The target is a cupin domain protein from Bacillota.

Target sequence: MNELVKAGEVFRLEDLVPYGEGKIVNMDVVHNDKMKLMVMAFDEGTGLSEHAAPGEAIIFALDGEAMIGYEGKDHTIRAGENFHFAKGGLHSVKATKKFKMALLLTLE

Starting nanobody, numbered sequentially along the chain: DVQLVESGGGLVQAGGSLRLSCAASGFTFSDSAMYWGRQAPGKGREWVSGIDESGYFTAYASSVKGRFTISRDNAKNTLYLQMNNLKPEDTALYYCVKHENNFPFFDAVNQKDDYWGQGTQVTVSS

This is the structural model for those sequences.
């Protein structure tokens, strides 16, 4: 657990990361040998290049809007919506507007 | 100062294998995601593979998935790339990369790469 996320306090995941001009701001919330929970803030026009998922992954859209590429098809995702990437699935993310998401990756 | 020193390149026949190494110093290696990139003659830089700080999470470009394996040894501050079933299109200068801002192990559109090694040449003959 990242020390900046204090126990016993109510927090919002989207508040952990600010937007940055022309970049993606990332924070690992949970990290261990079996899982990562990350929060990312994307400036408009940034994104993640297409790659194969290293394990099962769920994206939780927290703010704004993005285009999800998955196995050759595009999907719009907006705050409050989620998307499941199966292990080995080719996927990409493109922030069509400023966009925040949490990403849960598991190896099991 | 961050230093990244690649080695293990060379001339190899198509179908062959090479193992690249990157010796890292000047930062806490075990706290950083690491990457391999490459640049073929007359082409831009291409992201090849990334690995998280623990070594358990990896990602690959589609052009190399199933043939290349990224790994790390945090006790030796060393990043590796095992390249199998090499093809002439894999010919490139291969770079070890670390981002300044502790970015995740996968590639980013509009990526800014703060620290690159000198590169090691891989040449695959047909």
């Amino acid at each position: 657990m990242n020390e900046l996320v204090k126990a016993g306090e109510v927090f919002r995941l989207e508040d952990l990361v600010p937007y940055g001009e022309g970049k993606i701001v990332n924070m690992d919330v949970v990290h261990n040998d079996k899982m990562k929970l990350m929060v990312m803030a994307f400036d408009e026009g940034t994104g993640l290049s297409e790659h194969a998922a290293p394990g099962e992954a769920i994206i939780f859209a927290l703010d704004g809007e993005a285009m999800i590429g998955y196995e050759g098809k595009d999907h719009t995702i907006r705050a409050g919506e989620n998307f499941h990437f199966a292990k080995g699935g080719l996927h990409s993310v493109k922030a069509t507007k400023k966009f925040k998401m949490a990403l849960l990756l598991t190896l099991e | 100062d961050v230093q990244l020193v690649e080695s293990g390149g060379g001339l190899v026949q198509a179908g062959g294998s090479l193992r690249l190494s990157c010796a890292a110093s000047g930062f806490t290696f075990s706290d950083s995601a690491m990457y391999w990139g490459r640049q073929a003659p007359g082409k831009g830089r291409e992201w090849v593979s990334g690995i998280d700080e623990s070594g358990y999470f990896t990602a690959y470009a589609s052009s190399v998935k199933g043939r290349f394996t990224i790994s790390r040894d945090n006790a030796k501050n060393t990043l590796y790339l095992q390249m199998n079933n090499l093809k002439p299109e894999d010919t490139a200068l291969y770079y070890c990369v670390k981002h300044e801002n502790n970015f995740p192990f996968f590639d980013a559109v509009n990526q800014k790469d703060d620290y690159w090694g000198q590169g090691t040449q891989v040449t695959v003959s047909s």

Every structure and every effect on binding described here is computed, not measured.

The first trial makes four swaps in the binder, D52G/F57I/A59L/F106A, and predicted binding is greatly reduced. In the starting design, CDR2's D52 forms a salt bridge with target K36, while F57 lies against the target's K34–K36 stretch, L105 and L107. Binder A59 meets target H51, and F106 in CDR3 covers a largely hydrophobic patch including target M38, M40 and L48. The variant cannot be placed reliably. Losing a charge and two aromatic rings is plausibly costly, but no single swap can be blamed.

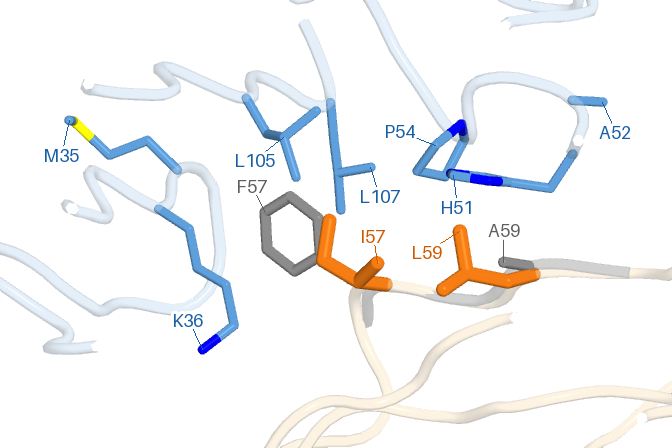
F57I and A59L near target K36, H51 and L105, with the variant overlaid on the earlier pose (old side chains gray, new ones orange, target residues blue). These views use one predicted model apiece and draw its polar contacts as dashes; the text counts only contacts that most of the models share.

The next trial, F103L/F106P/D107G/A108L in CDR3, improves predicted binding by a large margin. The binder shifts its position. P106 gives up the phenylalanine's hydrophobic patch, keeps target H51 and forms a backbone hydrogen bond with target S49. L108 pairs its backbone with target G47, which alanine only grazed. G107 loses the aspartate's hydrogen bond to S49, and binder L103 retains target I24 while binder F105 picks up target L48.

The loop seems to benefit from running backbone to backbone along the target, though the credit belongs to the swaps as a group. All four are carried forward in the best design so far.

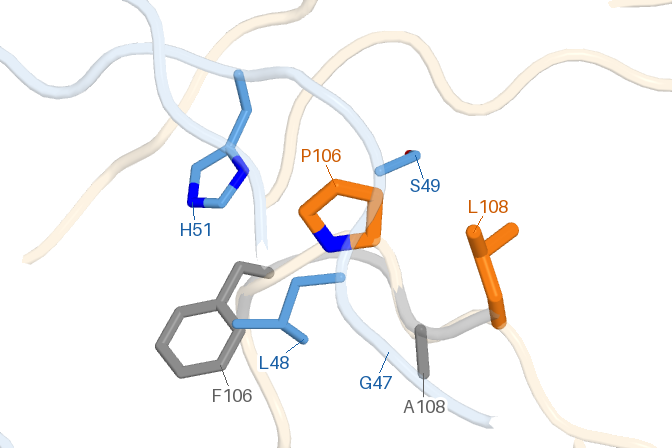
F106P and A108L beside target G47, L48, S49 and H51, with the old binder overlaid on the new pose.

With D52F/F57W/A59L/P106G, predicted binding is sharply reduced. F52 still touches target K36 but cannot make the aspartate's salt bridge or its hydrogen bond to target H31. W57 adds a hydrogen bond to the backbone of target N32, L59 reaches target P54, and G106 keeps the backbone bond to target S49. The new contacts may not repay the lost charge pairing and the proline's rigidity.

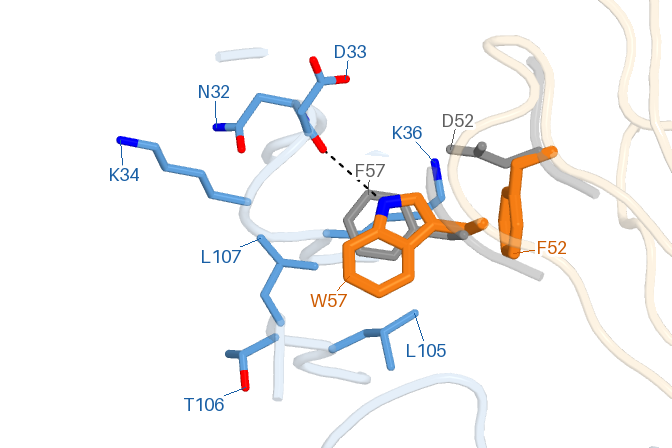
F57W and D52F near target N32, K34, K36 and L105.

N101Y, in CDR3, leaves predicted binding much reduced. The asparagine hydrogen-bonds to target N26 and to the backbone of target I24. Tyrosine replaces those bonds with looser-specified surface contact against target I24, N26, M40 and L48. Touching more of the target is apparently a poor trade for well-aligned polar partners.

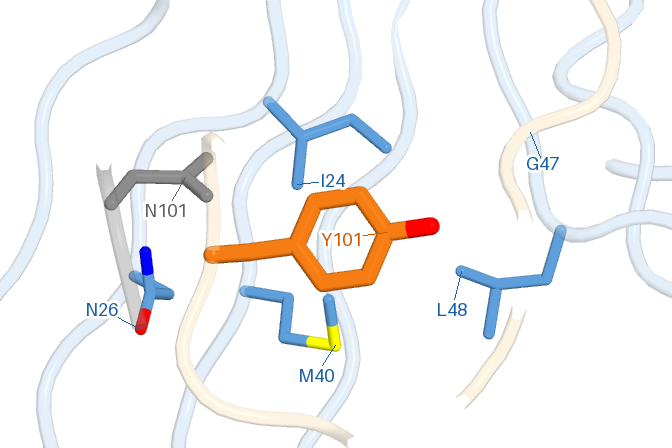
N101Y among target I24, N26, M40 and L48.

Predicted binding is heavily reduced by the binder swap L103I. The leucine rests against target I24, and isoleucine keeps that contact while adding target N26 and M40. The contacts do not explain the loss, although branching closer to the backbone might strain the loop.

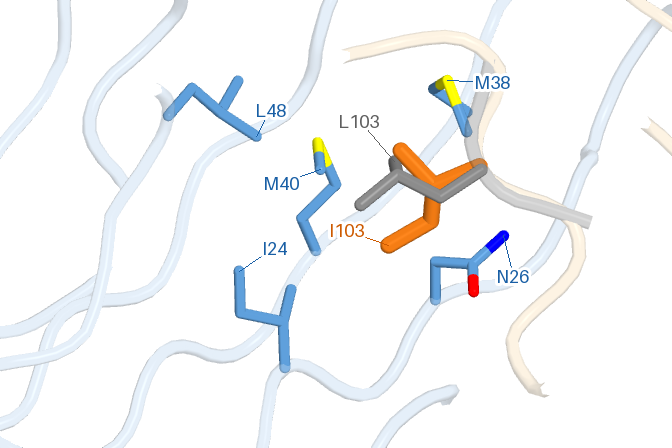
L103I beside target I24, N26 and M40.

Y56G, in CDR2, greatly reduces predicted binding. The tyrosine leans on target D33 and L107, and with glycine there the complex has no dependable model. Glycine both removes the side chain and frees the backbone, and either could matter.

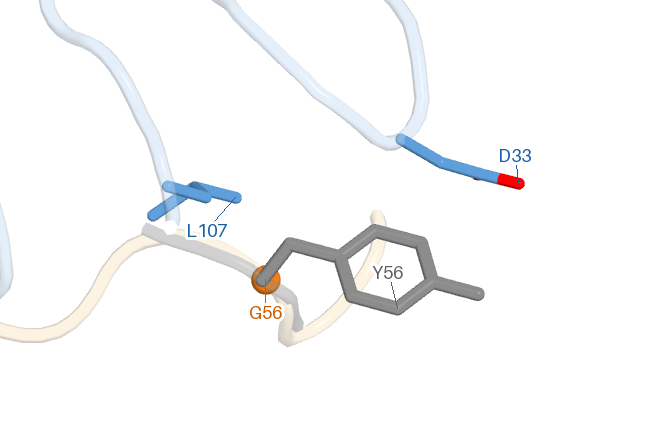
Y56G near target D33 and L107.

For Y56T, predicted binding is essentially unchanged. Threonine lets go of target D33 but still reaches target L107. Read alongside glycine, this suggests that the ring is dispensable provided some side chain meets L107 or restrains the loop. The best design so far keeps its tyrosine.

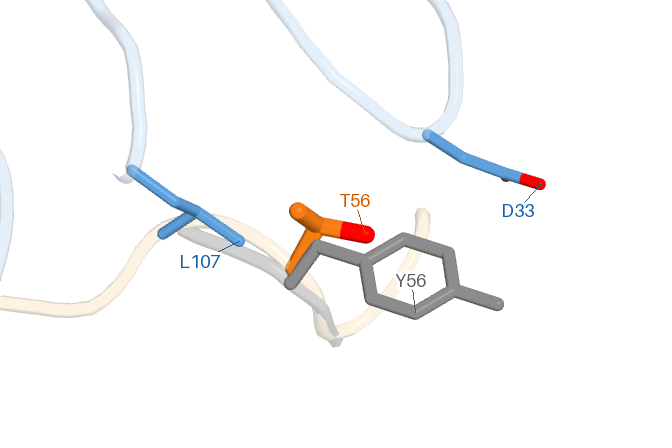
Y56T near target D33 and L107.

The swap D52N brings a steep reduction in predicted binding. Asparagine is about the size of aspartate and can still hydrogen-bond, but it has no charge to pair with target K36. No reliable binding position emerges, which points to the salt bridge as important.

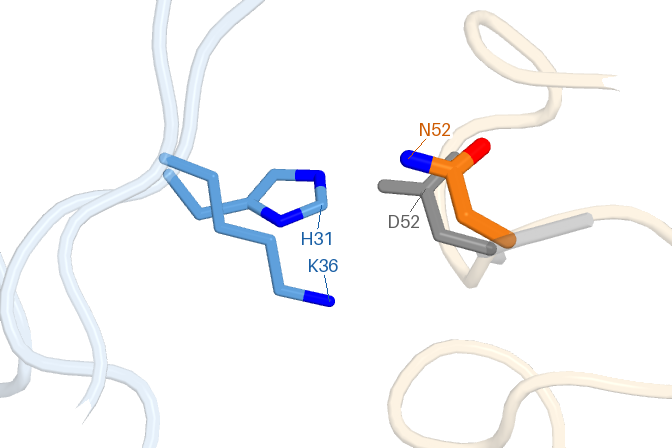
D52N beside target H31 and K36.

Under D52E, predicted binding is also strongly reduced, and the binder's placement is uncertain. Glutamate keeps the charge but is longer by one methylene group. The site probably needs both the negative charge and the short reach that let aspartate engage target H31 and K36 together.

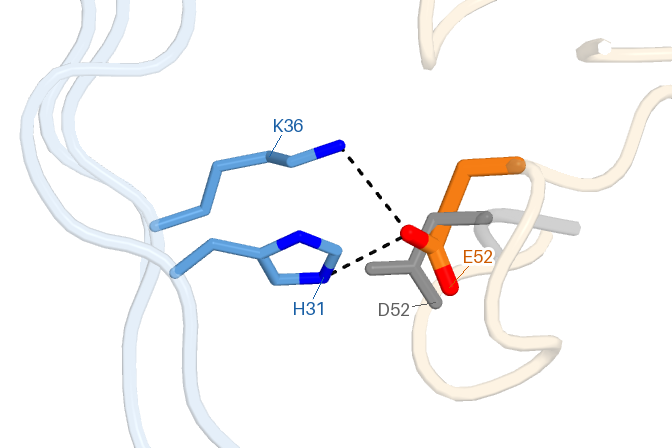
D52E beside target H31 and K36.

The trial S54W/A59P/N101I/P106G ends with predicted binding far reduced and no trustworthy model of the complex. Binder S54 and A59, which only brush target H31 and H51–A53, gain bulk and a backbone constraint respectively. Isoleucine cannot make N101's side-chain hydrogen bonds, and glycine loosens the segment paired with target S49. Any of these could contribute.

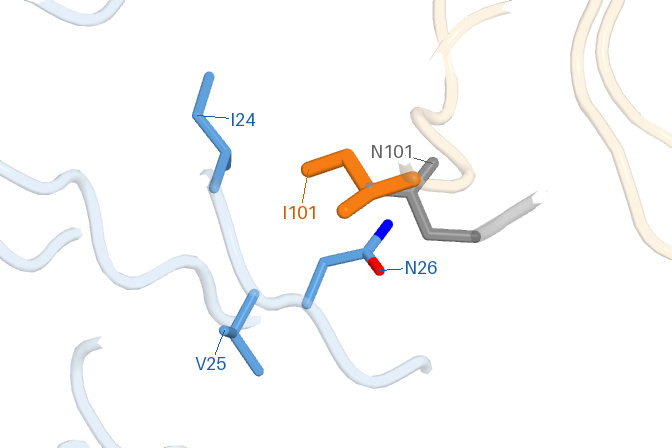
N101I next to target I24, V25 and N26.

With G107E in CDR3, predicted binding is improved. Glycine only skims target I24, G47 and L48, whereas glutamate settles against I24. Elsewhere, binder A59 gains contact with target H51 and binder L103 with target N26. No salt bridge appears, so the benefit may come from the side chain's carbon stem or a less flexible backbone. E107 joins the best design so far.

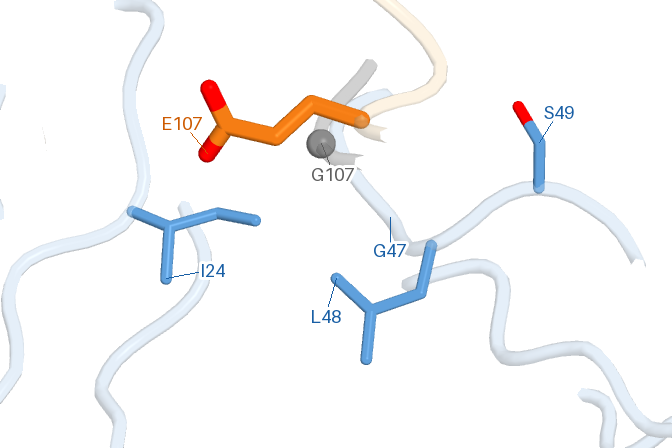
G107E near target I24, G47, L48 and S49.

F57Q reduces predicted binding substantially. The binder's ring now spans target H31, M35, K36, L105 and L107, a surface of nonpolar side chains and the lysine's long stem. Polar, flexible glutamine is probably a poor cover for it, and the variant finds no convincing fit.

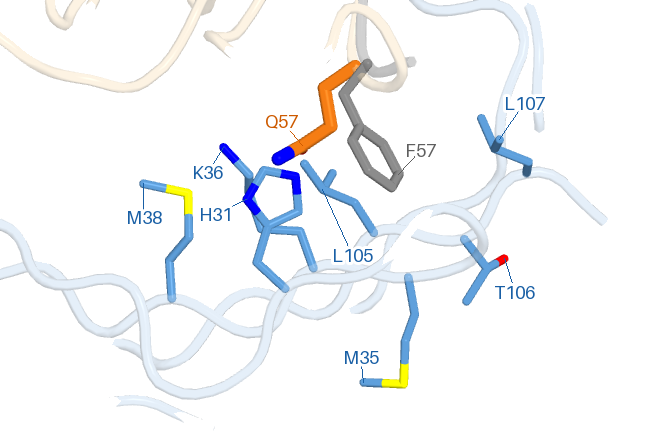
F57Q near target H31, M35, K36, L105 and L107, with the variant overlaid on the earlier pose.

Predicted binding is severely reduced for D52E/E53T/F57W/L103T, whose position on the target is unresolved. D52E was already damaging alone. In addition, threonine removes binder E53's salt bridge to target K36 and hydrogen bond to target H31, the ring at 57 grows, and a shorter, polar residue replaces the leucine against target N26 and M40.

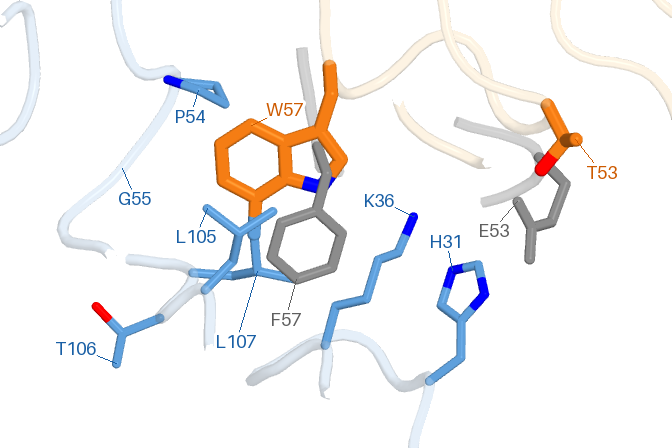
F57W and E53T near target H31, K36, L105 and L107.

D52K/A59T/E107R/V109Y likewise gives greatly reduced predicted binding, with no reliable pose. Lysine at binder position 52 would face target K36, turning attraction into likely repulsion. The other swaps alter residues touching target H51 and I24 and, faintly, G45, but their effects cannot be separated.

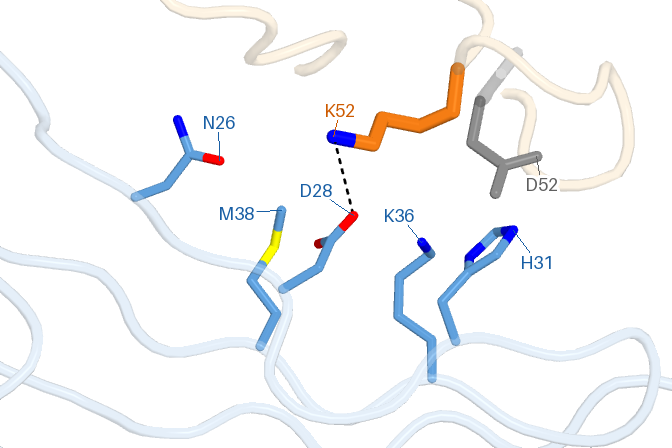
D52K near target D28, H31 and K36.

In the trial T58V/A59L/E107Y/L108H, predicted binding is reduced by a wide margin. V58 remains peripheral, L59 adds target P54, and Y107 adds target L48. H108 keeps the backbone bond to target G47 but loses the leucine's snug contact with target G47, S49 and K94. In the binder's framework, Y60 loses its backbone bond to target A52 and S62 leaves target L90. Larger side chains may be lifting the binder off these supports.

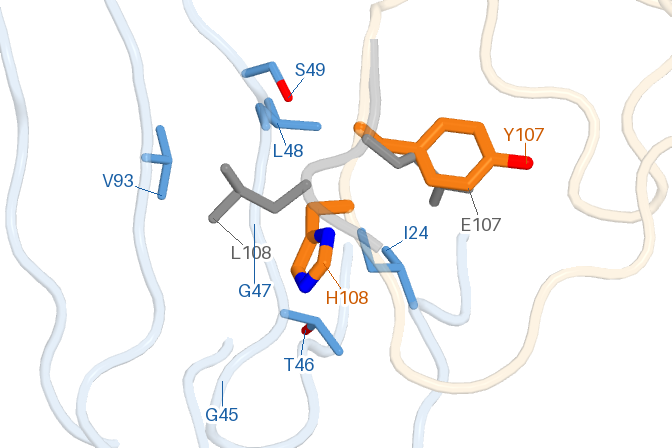
L108H and E107Y near target I24, G47, L48 and S49.

Combining F57M/P106Y/E107L/L108Q markedly reduces predicted binding, and the binder cannot be positioned with confidence. Methionine removes the ring facing target L105 and L107. The other swaps rewrite the CDR3 segment lying along target G47–S49, where replacing proline could disturb the shape that backbone pairing requires.

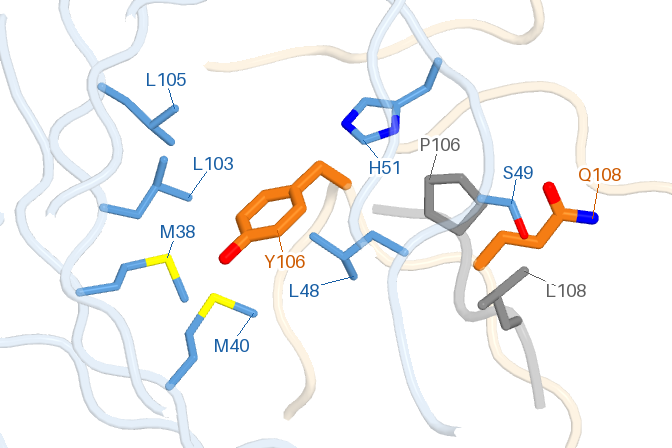
L108Q and P106Y near target L48, S49 and H51, with the variant overlaid on the earlier pose.

A59L/L103W/F105L/P106G results in much reduced predicted binding and an uncertain model. Binder F105 normally nestles among target L48, H51, L103 and L105, and leucine may underfill that space. Meanwhile, tryptophan could crowd target N26 and M40, leucine at 59 adds bulk by target H51, and glycine relaxes the loop.

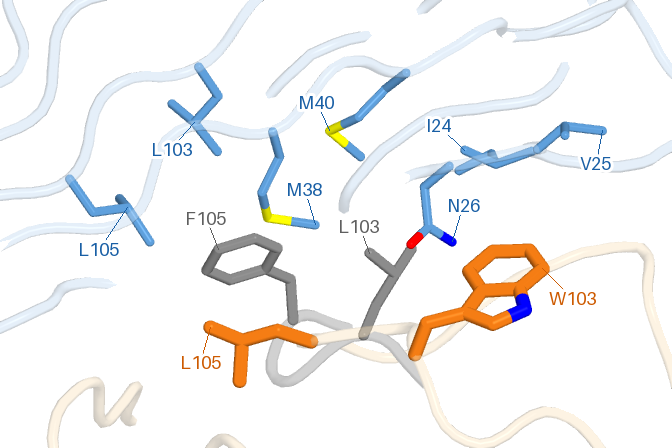
L103W and F105L near target N26, M40, L103 and L105, with the variant overlaid on the earlier pose.

For E53Y/T58M/L103Y/F105W, the reduction in predicted binding is again large, and no dependable pose results. Tyrosine at 53 cannot form the salt bridge to target K36, while position 58 had little contact to lose. Bigger rings at binder positions 103 and 105 may not fit around target M40 and L48, but this trial does not isolate them.

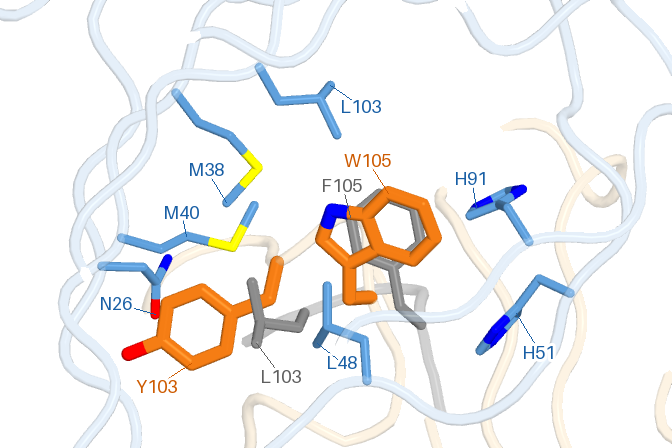
F105W and L103Y near target N26, M40, L48 and H51.

A59M reduces predicted binding drastically. The binder's alanine sits against target H51, and with methionine the complex cannot be modelled reliably. There is probably little room here, which fits the poor showing of the combinations carrying leucine, proline or threonine at 59.

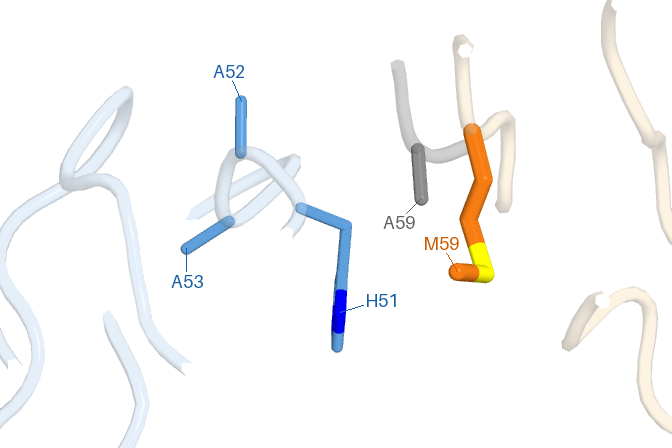
A59M beside target H51, A52 and A53.

The best design overall carries F103L/F106P/D107E/A108L relative to the start. Its predicted binding is greatly improved, and its interface is modelled with confidence.

Final sequence: DVQLVESGGGLVQAGGSLRLSCAASGFTFSDSAMYWGRQAPGKGREWVSGIDESGYFTAYASSVKGRFTISRDNAKNTLYLQMNNLKPEDTALYYCVKHENNLPFPELVNQKDDYWGQGTQVTVSS

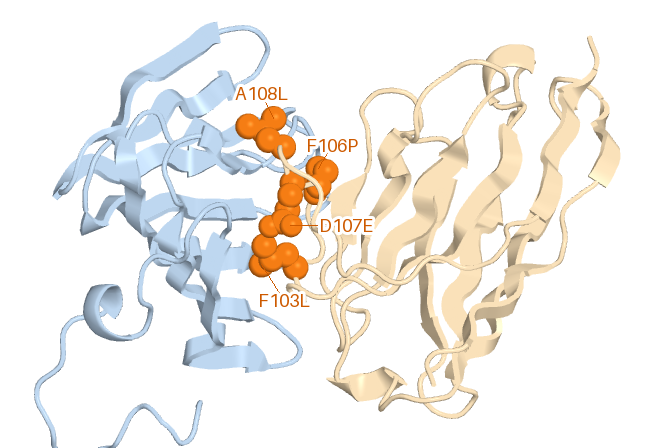
The final complex, with the target pale blue, the binder pale orange and the side chains that differ from the start as orange spheres.

Against this target, the predictions favor a CDR2 that offers negative charge to target K36 and hydrogen bonds to target H31. That means aspartate specifically at binder position 52, accompanied by E53 and S54. Phenylalanine at 57 suits the nonpolar surface around target M35, L105 and L107. Position 56 accepts tyrosine or threonine, and 59 does best as a small alanine against target H51.

In CDR3, the predictions favor asparagine at 101 for hydrogen bonds to target I24 and N26, leucine at 103, and glutamate over glycine at 107, against I24. P106 and L108 pair their backbones with target S49 and G47, and binder F105 fills the hydrophobic site by target L48, though none of these was tested alone. Framework contacts with target H51, A52, G88 and L90 complete the interface.

The changes to avoid, by these predictions, are altering the charge or length at 52, glycine at 56, a polar replacement at 57, bulk at 59 or 101, and isoleucine at 103. Extra contact alone is an unreliable guide, since several variants reach more target residues yet are predicted to bind less well.